# Fitting a nanobody to a bacterial transcriptional regulator

A tryptophan stands out from a loop on our target, the C-terminal domain of a bacterial transcriptional regulatory protein. Beside it lie helices that mix aromatic and charged side chains. The binder facing this surface is a nanobody. Every structure and binding outcome here is computed, and none is measured.

Target sequence: MNYSVDYQPEPEISINDLIICPCYRSVYLSDQHVSLTTKEFDLLYFLARHPGWALTKEQIYEAVWGEDSFGSCHTVENTIYRLRKKIEKNASSPEFIHTLIGYGYKFVAA

Starting nanobody: QVQLQESGGGLVQPGGSLRLSCAASGSTSNIAVMGWYRQVPGKERELVATILKSGSPIFADSARGRFTISRGNAKNTVYLQMNNLKPEDTAVYYCWSMERTRFSYDTWGQGTQVTVSS

Predicted starting complex, target first:
């Protein structure tokens, strides 16, 4: 049984030209800093930690905003909309955040 | 700070089962998710299953249908029930958690070895 817990900031996540730096809570796209709100960063990071995983809107809301999920679909949808405008070259044909119609979202698999 | 303590690893034959346990202690009220990663030497850690505070589980495709993740009564203990184990499930399994107040920082256990060999 251990002992100590490893208590390090997670390393950056790099997918194509998107870089997510958790220790500085910063995001870069094609070497340019992308300004995100706190919740935009938290949502992006949560998705990126589950690459290729189908996540419902309710699961995303609970993880990022907490246990109250009433009305949560609009909050997640609006935040995804704003994220895509900042990190997707074409939000109608997204490279990173994919919509699963009637279900939720999936982040690109590594 | 949160501390994670794993148990339940071991050696098992193909087709067998193991139940891993992870107990969280310390500042546990802000834990948003808990889950399990596994790592084969020389490869990156891979996420196996995540469980939300509500008990809602999320699984990797490789784990779906064979593994179950659940919370104990006090919600600070998480279990990974692994059934029909295969040699490719051999890895070090790490308990993992994320806190909402420090969402970009994770807590890791020290790992427990699971070996599936014929």
């Amino acid at each position: 049984m251990n002992y100590s817990v490893d208590y390090q900031p997670e390393p950056e996540i790099s997918i194509n030209d998107l870089i997510i730096c958790p220790c500085y809570r910063s995001v870069y796209l094609s070497d340019q800093h992308v300004s995100l709100t706190t919740k935009e960063f938290d949502l992006l990071y949560f998705l990126a930690r589950h690459p290729g995983w189908a996540l419902t809107k309710e699961q995303i809301y609970e993880a990022v905003w907490g246990e109250d999920s009433f009305g949560s679909c609009h909050t997640v949808e609006n935040t995804i909309y704003r994220l895509r405008k900042k990190i997707e070259k074409n939000a109608s044909s997204p490279e990173f955040i994919h919509t699963l119609i009637g279900y939720g979202y999936k982040f690109v698999a590594a | 700070q949160v501390q994670l303590q794993e148990s339940g690893g071991g050696l098992v034959q193909p087709g067998g089962s193991l139940r891993l346990s992870c107990a969280a202690s310390g500042s546990t009220s802000n834990i948003a998710v808990m889950g399990w990663y596994r790592q084969v030497p020389g490869k990156e850690r891979e996420l196996v299953a995540t469980i939300l505070k509500s008990g809602s589980p999320i699984f990797a495709d490789s784990a779906r249908g064979r593994f179950t993740i659940s919370r104990g009564n006090a919600k600070n203990t998480v279990y990974l029930q692994m059934n029909n184990l295969k040699p490719e499930d051999t890895a070090v399994y790490y308990c993992w958690s994320m806190e909402r107040t420090r969402f970009s920082y994770d807590t890791w256990g020290q790992g427990t070895q699971v070996t599936v060999s014929s």

Numbering runs sequentially along each chain, without an antibody scheme. Mutations are always in the nanobody, and each variant is compared with the template, the best design so far.

At the start, the nanobody's framework residues Leu47 and Ala60 rest against that tryptophan, the target's Trp53. CDR2 covers the target's Gln59, Glu62 and Ala63, while CDR3 stretches across its Phe41, Tyr45 and Phe46 to Arg49.

## CDR2 and the target's Glu62

What happens with Ser54Phe in CDR2 and Tyr105Trp in CDR3?

Result: The variant ranks worse. Phe54 keeps a backbone hydrogen bond to the target's Glu62 and leans on Glu67, but cannot replace the bond that serine's hydroxyl makes to Glu62. Trp105 adds the target's Glu10 to an existing contact with Pro9. The nanobody's Pro57 also loses its backbone bond to the target's Gln59, so extra bulk may be a poor trade for hydrogen bonds.

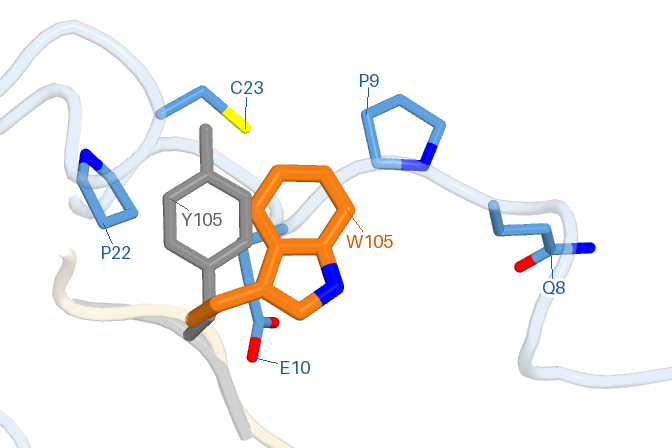
Tyr105Trp near the target's Pro9 and Glu10, with the old side chain gray, the new one orange and target residues blue. Each close-up shows one of several predicted models, with close polar atoms joined by dashes; the text follows the consensus of the predictions, so the two can differ.

How do Leu52Asn and Phe59Tyr in CDR2 fare alongside Arg102Leu in CDR3?

Result: Predicted affinity decreases sharply, and the nanobody cannot be placed reliably. In the template, Phe59 and Arg102 only graze the target, whereas Leu52 nestles against its Gln59, Glu62 and Ala63. Losing that hydrophobic fit is the likeliest cause, though it is not tested alone.

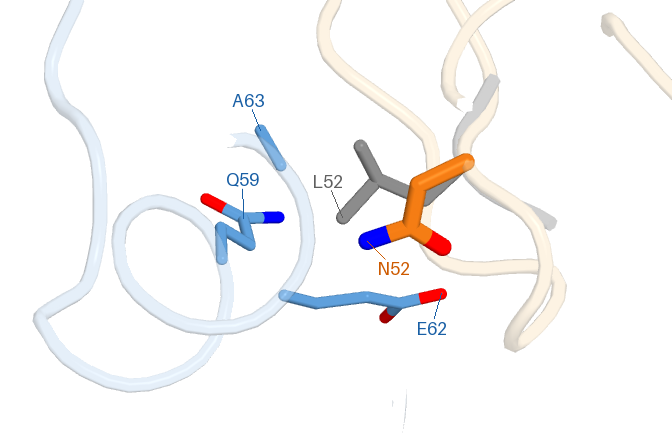
Leu52Asn laid onto the template's pose, beside the target's Gln59, Glu62 and Ala63.

What about Leu52Arg with Ile58Val, both in CDR2?

Result: This is a poorer predicted binder, and it docks differently. Arg52 forms a salt bridge with the target's Asp31 and a hydrogen bond to the backbone of Ser30. Val58 meets the target's Gln32, where isoleucine covers Trp53, Leu55 and Gln59. The original pose seems to rely on one or both of the replaced side chains.

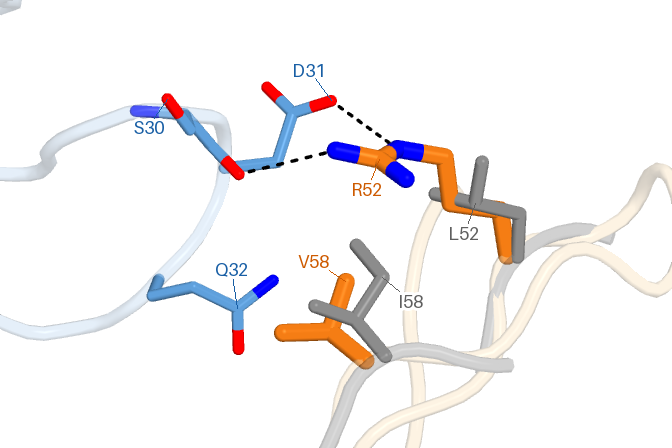
Leu52Arg and Ile58Val near the target's Ser30, Asp31 and Gln32, with the old binder laid onto the new pose.

## CDR3, the aromatic helix and the neighboring loop

What do Phe103Arg and Ser104Val do to CDR3?

Result: The ranking is about the same. Arg103 gives up phenylalanine's contacts with the target's Asp42, Phe46 and Ala63, and only brushes Arg25. Val104 loses serine's bond to the backbone of the target's Pro22 but stays against Phe41 and Tyr45, rings that suit a nonpolar neighbor. A new bond from the nanobody's Asp106 to the target's Tyr45 may help offset the losses.

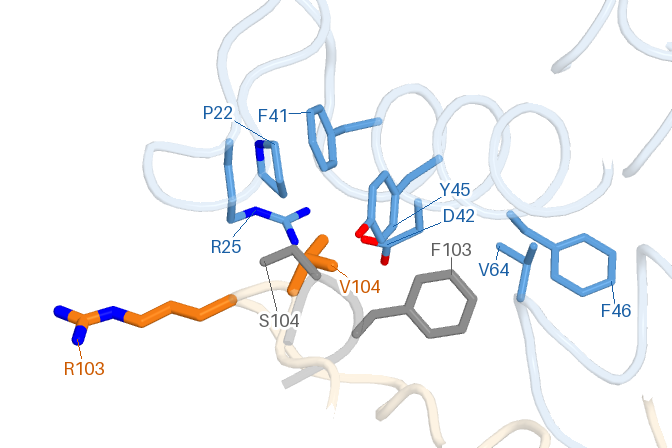
Phe103Arg and Ser104Val among the target's Pro22, Arg25, Phe41, Tyr45 and Phe46.

And Leu52His in CDR2 with Asp106Tyr in CDR3?

Result: The variant ranks far worse, with no dependable docking arrangement. Histidine puts a polar ring in leucine's place, while tyrosine removes the charge behind Asp106's salt bridge with the target's Arg49. Either could be responsible.

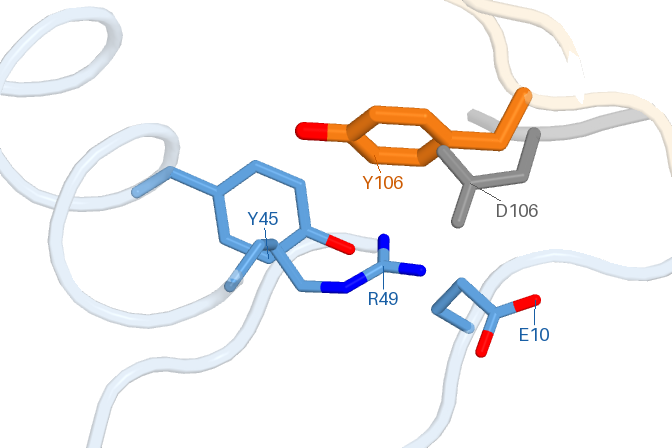
Asp106Tyr laid onto the template's pose, near the target's Glu10, Tyr45 and Arg49.

How does CDR3 respond to Phe103Tyr, Tyr105Asn and Asp106Glu?

Result: Predicted affinity decreases. Tyr103 lies against the target's Arg25 instead of Asp42, Phe46 and Ala63, and Asn105 loses the contact with its Pro9. Glu106 keeps the salt bridge to the target's Arg49 and adds a hydrogen bond to Tyr45, so the cost more plausibly comes from the other two mutations.

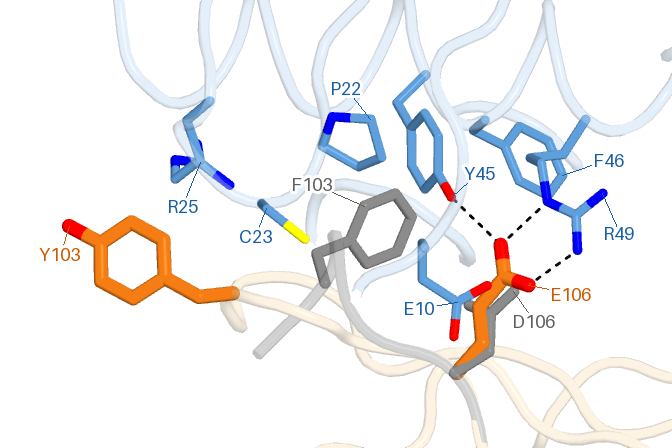
Asp106Glu and Phe103Tyr with the target's Arg25, Tyr45, Phe46 and Arg49.

## The surfaces around Gln59 and Arg49

What follows from Leu52Asn and Ile58Phe in CDR2, plus Asp106Thr in CDR3?

Result: The variant is a much poorer predicted binder, and its position is uncertain. Asparagine again makes position 52 polar, phenylalanine brings a rigid ring to isoleucine's spot by the target's Trp53 and Leu55, and threonine cannot form a salt bridge with its Arg49. Their effects cannot be separated.

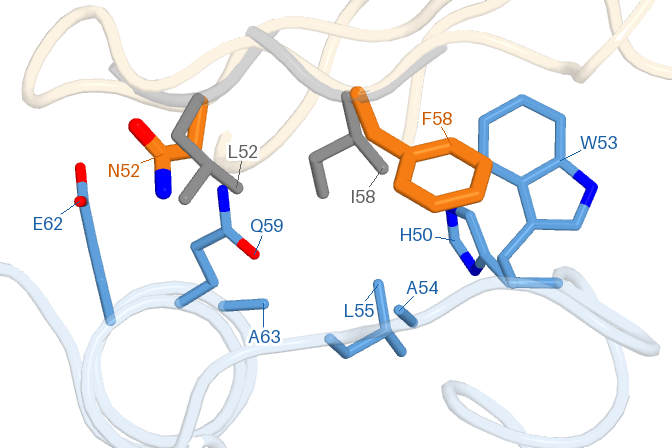
Leu52Asn and Ile58Phe laid onto the template's pose, near the target's Trp53, Leu55, Gln59 and Glu62.

Where do Leu52Tyr, Pro57Phe and Asp106Ser leave the design?

Result: It ranks far worse, without a trustworthy pose. CDR2 must accommodate two new rings, one replacing a proline whose backbone bonds to the target's Gln59. Serine also removes the charge facing the target's Arg49. Every variant that replaces Leu52 has now lost ground, although always with other mutations present.

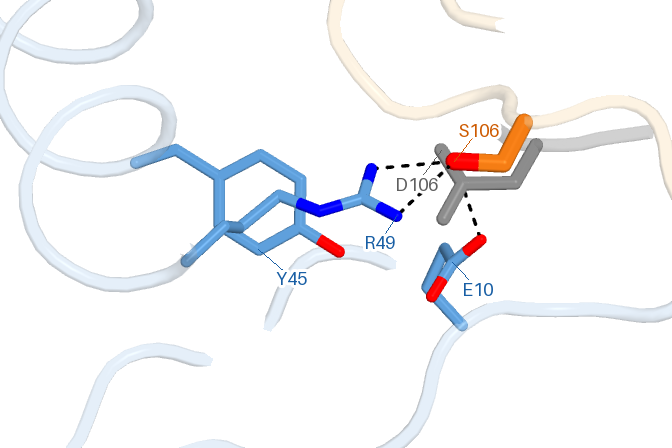
Asp106Ser beside the target's Glu10, Tyr45 and Arg49.

What comes of Ser54Asp and Phe59Leu in CDR2 with Arg100Tyr in CDR3?

Result: Predicted affinity decreases. Asp54 swaps serine's side-chain bond to the target's Glu62 for a like charge beside it, which probably repels. Tyr100 loses arginine's bond to the backbone of that glutamate and its contact with the target's Trp65. Position 59 skims the target's Trp53 with either side chain. New bonds from the nanobody's Ser104 and Asp106 apparently fail to compensate.

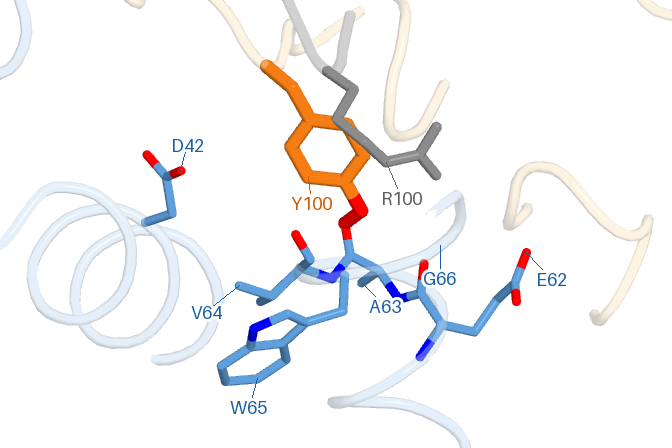
Arg100Tyr near the target's Glu62, Ala63, Val64 and Trp65.

## Along the helix from Lys39 to Arg49

What happens when CDR3 takes Thr101Asp and Asp106Glu?

Result: Predicted affinity increases greatly, and this variant becomes the template. Thr101 has no steady partner, but Asp101 forms a salt bridge with the target's Lys39 and a backbone bond to Asp42, despite their like charges. The longer Glu106 keeps the bridge to the target's Arg49, stays near Glu10, and both touches and hydrogen-bonds to Tyr45. CDR3 now pairs with a positive charge at each end of the helix, a plausible source of the gain. Credit is shared, especially as Asp106Glu also appears in an earlier losing variant.

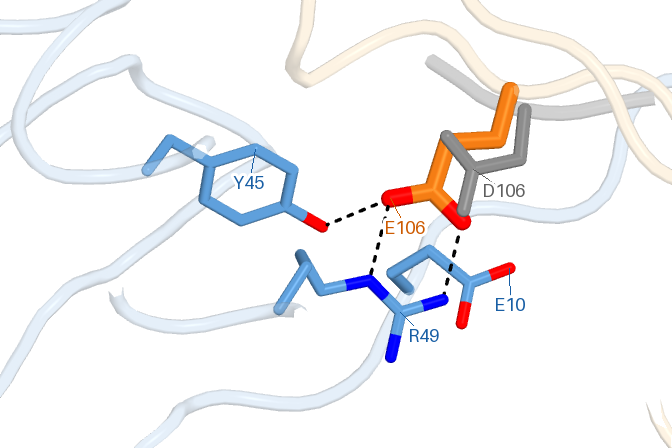
Asp106Glu among the target's Glu10, Tyr45 and Arg49.

How do Ile58Met in CDR2 and Phe103Leu and Ser104Ala in CDR3 fare?

Result: The variant is a better predicted binder, and all three mutations carry forward. Flexible Met58 keeps isoleucine's contacts and reaches the target's Phe46. Leu103 loses the target's Ala63 but still meets Phe46 and Val64 and retains a backbone bond to Asp42. Ala104 gives up the hydrogen bond to the target's Pro22 while fitting against Pro22, Phe41 and Tyr45. Nonpolar side chains seem well matched to this ring-rich surface.

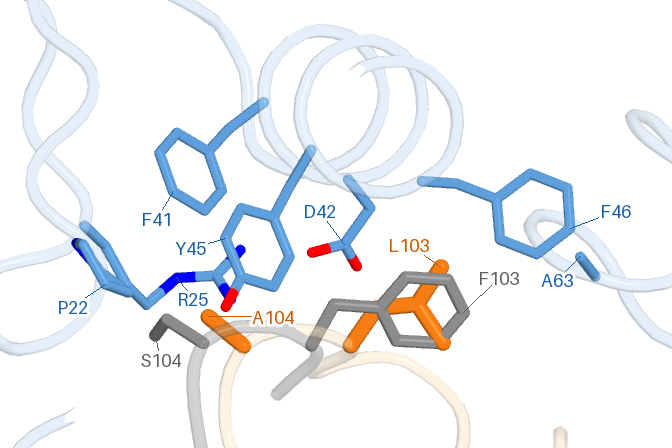
Phe103Leu and Ser104Ala against the target's Pro22, Phe41, Asp42, Tyr45 and Phe46.

## CDR2 from Trp53 to Glu67

What do Lys53Val and Met58Thr do to CDR2?

Result: The variant ranks far worse. Val53 keeps a backbone bond to the target's Glu62 but loses lysine's contact with the oppositely charged Glu67. Small, polar Thr58 still touches the target's Trp53 and bonds to Gln59, yet abandons Phe46 and Leu55. The bond from the nanobody's Thr50 to the target's His50 also disappears, suggesting a wider loosening.

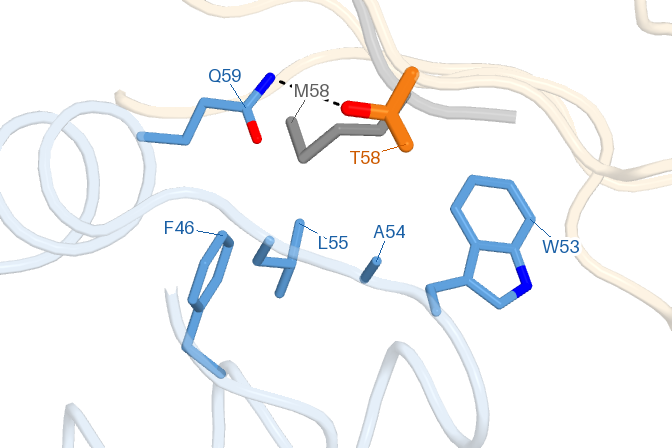
Met58Thr near the target's Phe46, Trp53, Leu55 and Gln59.

What about Ala32Ser in CDR1 with Ser54Asn in CDR2?

Result: Predicted affinity is essentially unchanged, so the template stays. Ser32 turns a faint contact into a hydrogen bond with the backbone of the target's Ala63. Asn54 keeps a backbone bond to the target's Glu62 but loses the side-chain bond and its hold on Glu67. Gains and losses may simply cancel.

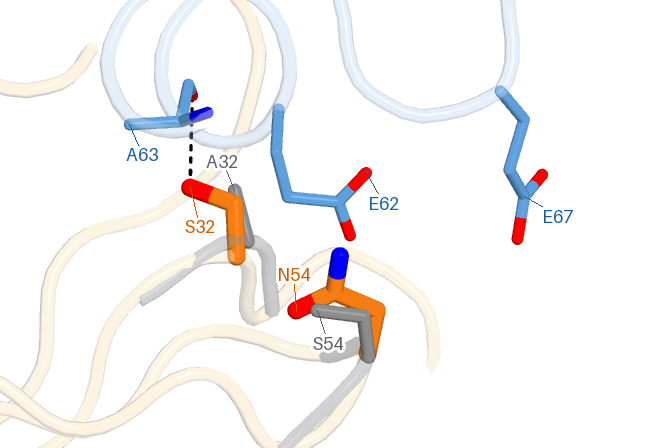
Ser54Asn and Ala32Ser beside the target's Glu62, Ala63 and Glu67.

## The rim and center of the interface

How does the design respond to Pro57Ala in CDR2 and Arg102Asn in CDR3?

Result: It ranks better and becomes the template. Ala57 loses the backbone bond to the target's Gln59. Asn102, however, bonds to the target's Arg25 and, through its backbone, to Asp42, both of which arginine only brushes. A neutral amide plausibly suits Arg25 better than another positive charge, though the mutations are not separated. The nanobody's Met98 also gains contact with the target's Phe46 and Arg49.

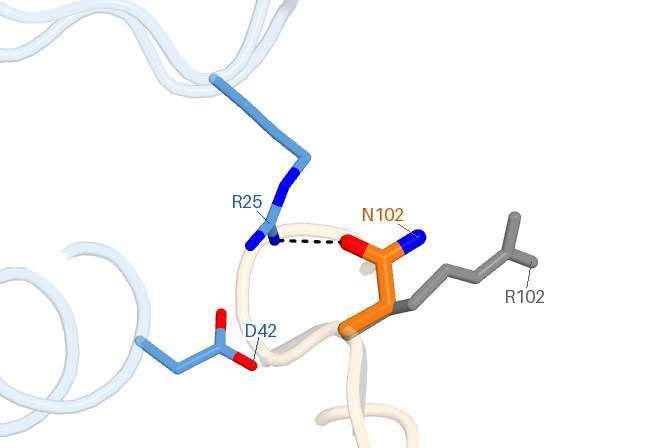
Arg102Asn with the target's Arg25 and Asp42.

What follows from Arg100Leu and Asp101Gly in CDR3?

Result: The ranking holds about level, and the template is kept. Leu100 trades arginine's now faint contact with the target's Trp65 for one with Gly66. Gly101 loses the salt bridge to the target's Lys39. The contacts do not explain why this costs so little, but the bridge appears dispensable here.

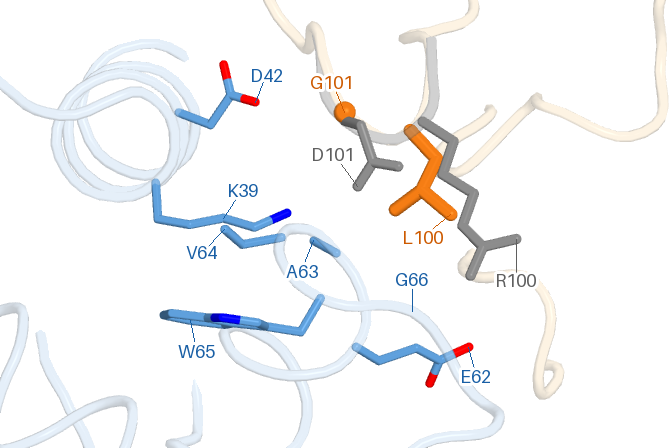
Arg100Leu and Asp101Gly near the target's Lys39, Asp42, Trp65 and Gly66.

And if Arg100Leu is paired with Met58Ile in CDR2?

Result: Predicted affinity again stays about the same, leaving the template in place. Ile58 covers the target's Trp53, Leu55 and Gln59, just as methionine does in this template. Leu100 only skims the target from Ala63 to Gly66. Either hydrophobic side chain seems to serve at 58, hinting that the earlier gain involving Ile58Met owes more to positions 103 and 104.

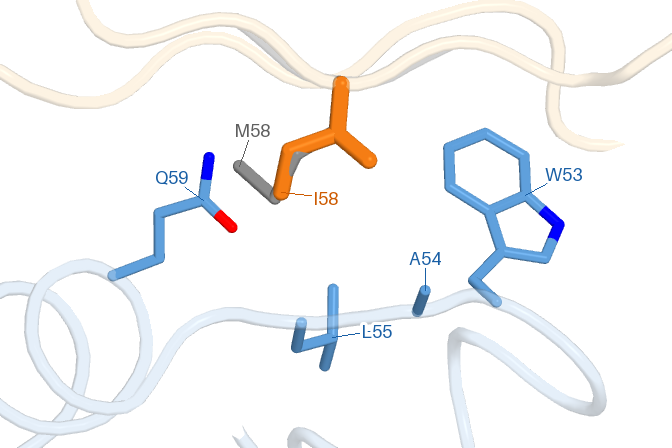
Met58Ile against the target's Trp53, Leu55 and Gln59.

What do Met98Leu and Thr107Leu do to CDR3?

Result: The variant is a poorer predicted binder. Met98 lies across the target's Tyr45, Phe46 and Arg49, while the shorter, branched leucine scarcely reaches Phe46. Position 107 has no steady target contact either way, so lost reach at 98 is the likelier cause.

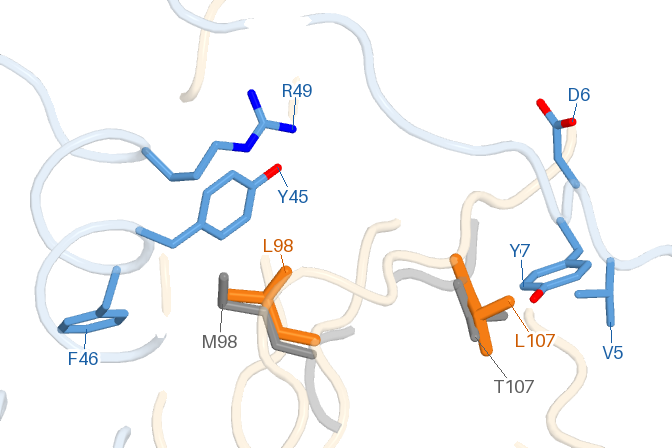
Met98Leu and Thr107Leu with the target's Tyr7, Tyr45, Phe46 and Arg49.

## What this target wants

The best design carries Pro57Ala, Ile58Met, Thr101Asp, Arg102Asn, Phe103Leu, Ser104Ala and Asp106Glu. It is a far better predicted binder than the start, with a confidently modelled interface.

Final nanobody: QVQLQESGGGLVQPGGSLRLSCAASGSTSNIAVMGWYRQVPGKERELVATILKSGSAMFADSARGRFTISRGNAKNTVYLQMNNLKPEDTAVYYCWSMERDNLAYETWGQGTQVTVSS

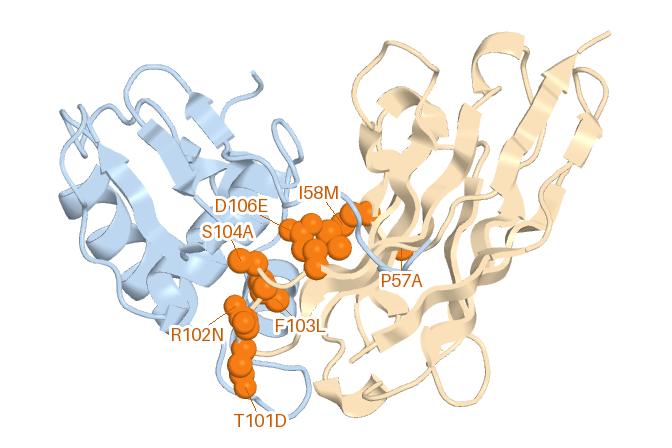
The final complex, with the target pale blue, the nanobody pale orange and the side chains that differ from the start as orange spheres.

The predictions favor a hydrophobic center. On the nanobody, that means leucine at 52 by the target's Ala63, methionine or isoleucine at 58 over its Trp53 and Leu55, and methionine at 98 across its Tyr45 and Phe46. Leu103 and Ala104 fit the same aromatic helix, although other side chains are tolerated there.

Around this center, they favor matched polar partners: Glu106 for the target's Arg49 and Tyr45, Asn102 for its Arg25, and Lys53 and Ser54 for its Glu62 and Glu67. The nanobody's Tyr37, Thr50 and Trp108, never varied, add hydrogen bonds, while its positions 100 and 101 look more forgiving.

Since mutations come in groups, the cautions are inferences. The predictions argue against polar or aromatic replacements at 52, small side chains at 58, a shorter one at 98, an acid or large ring at 54, and losing the negative charge at 106.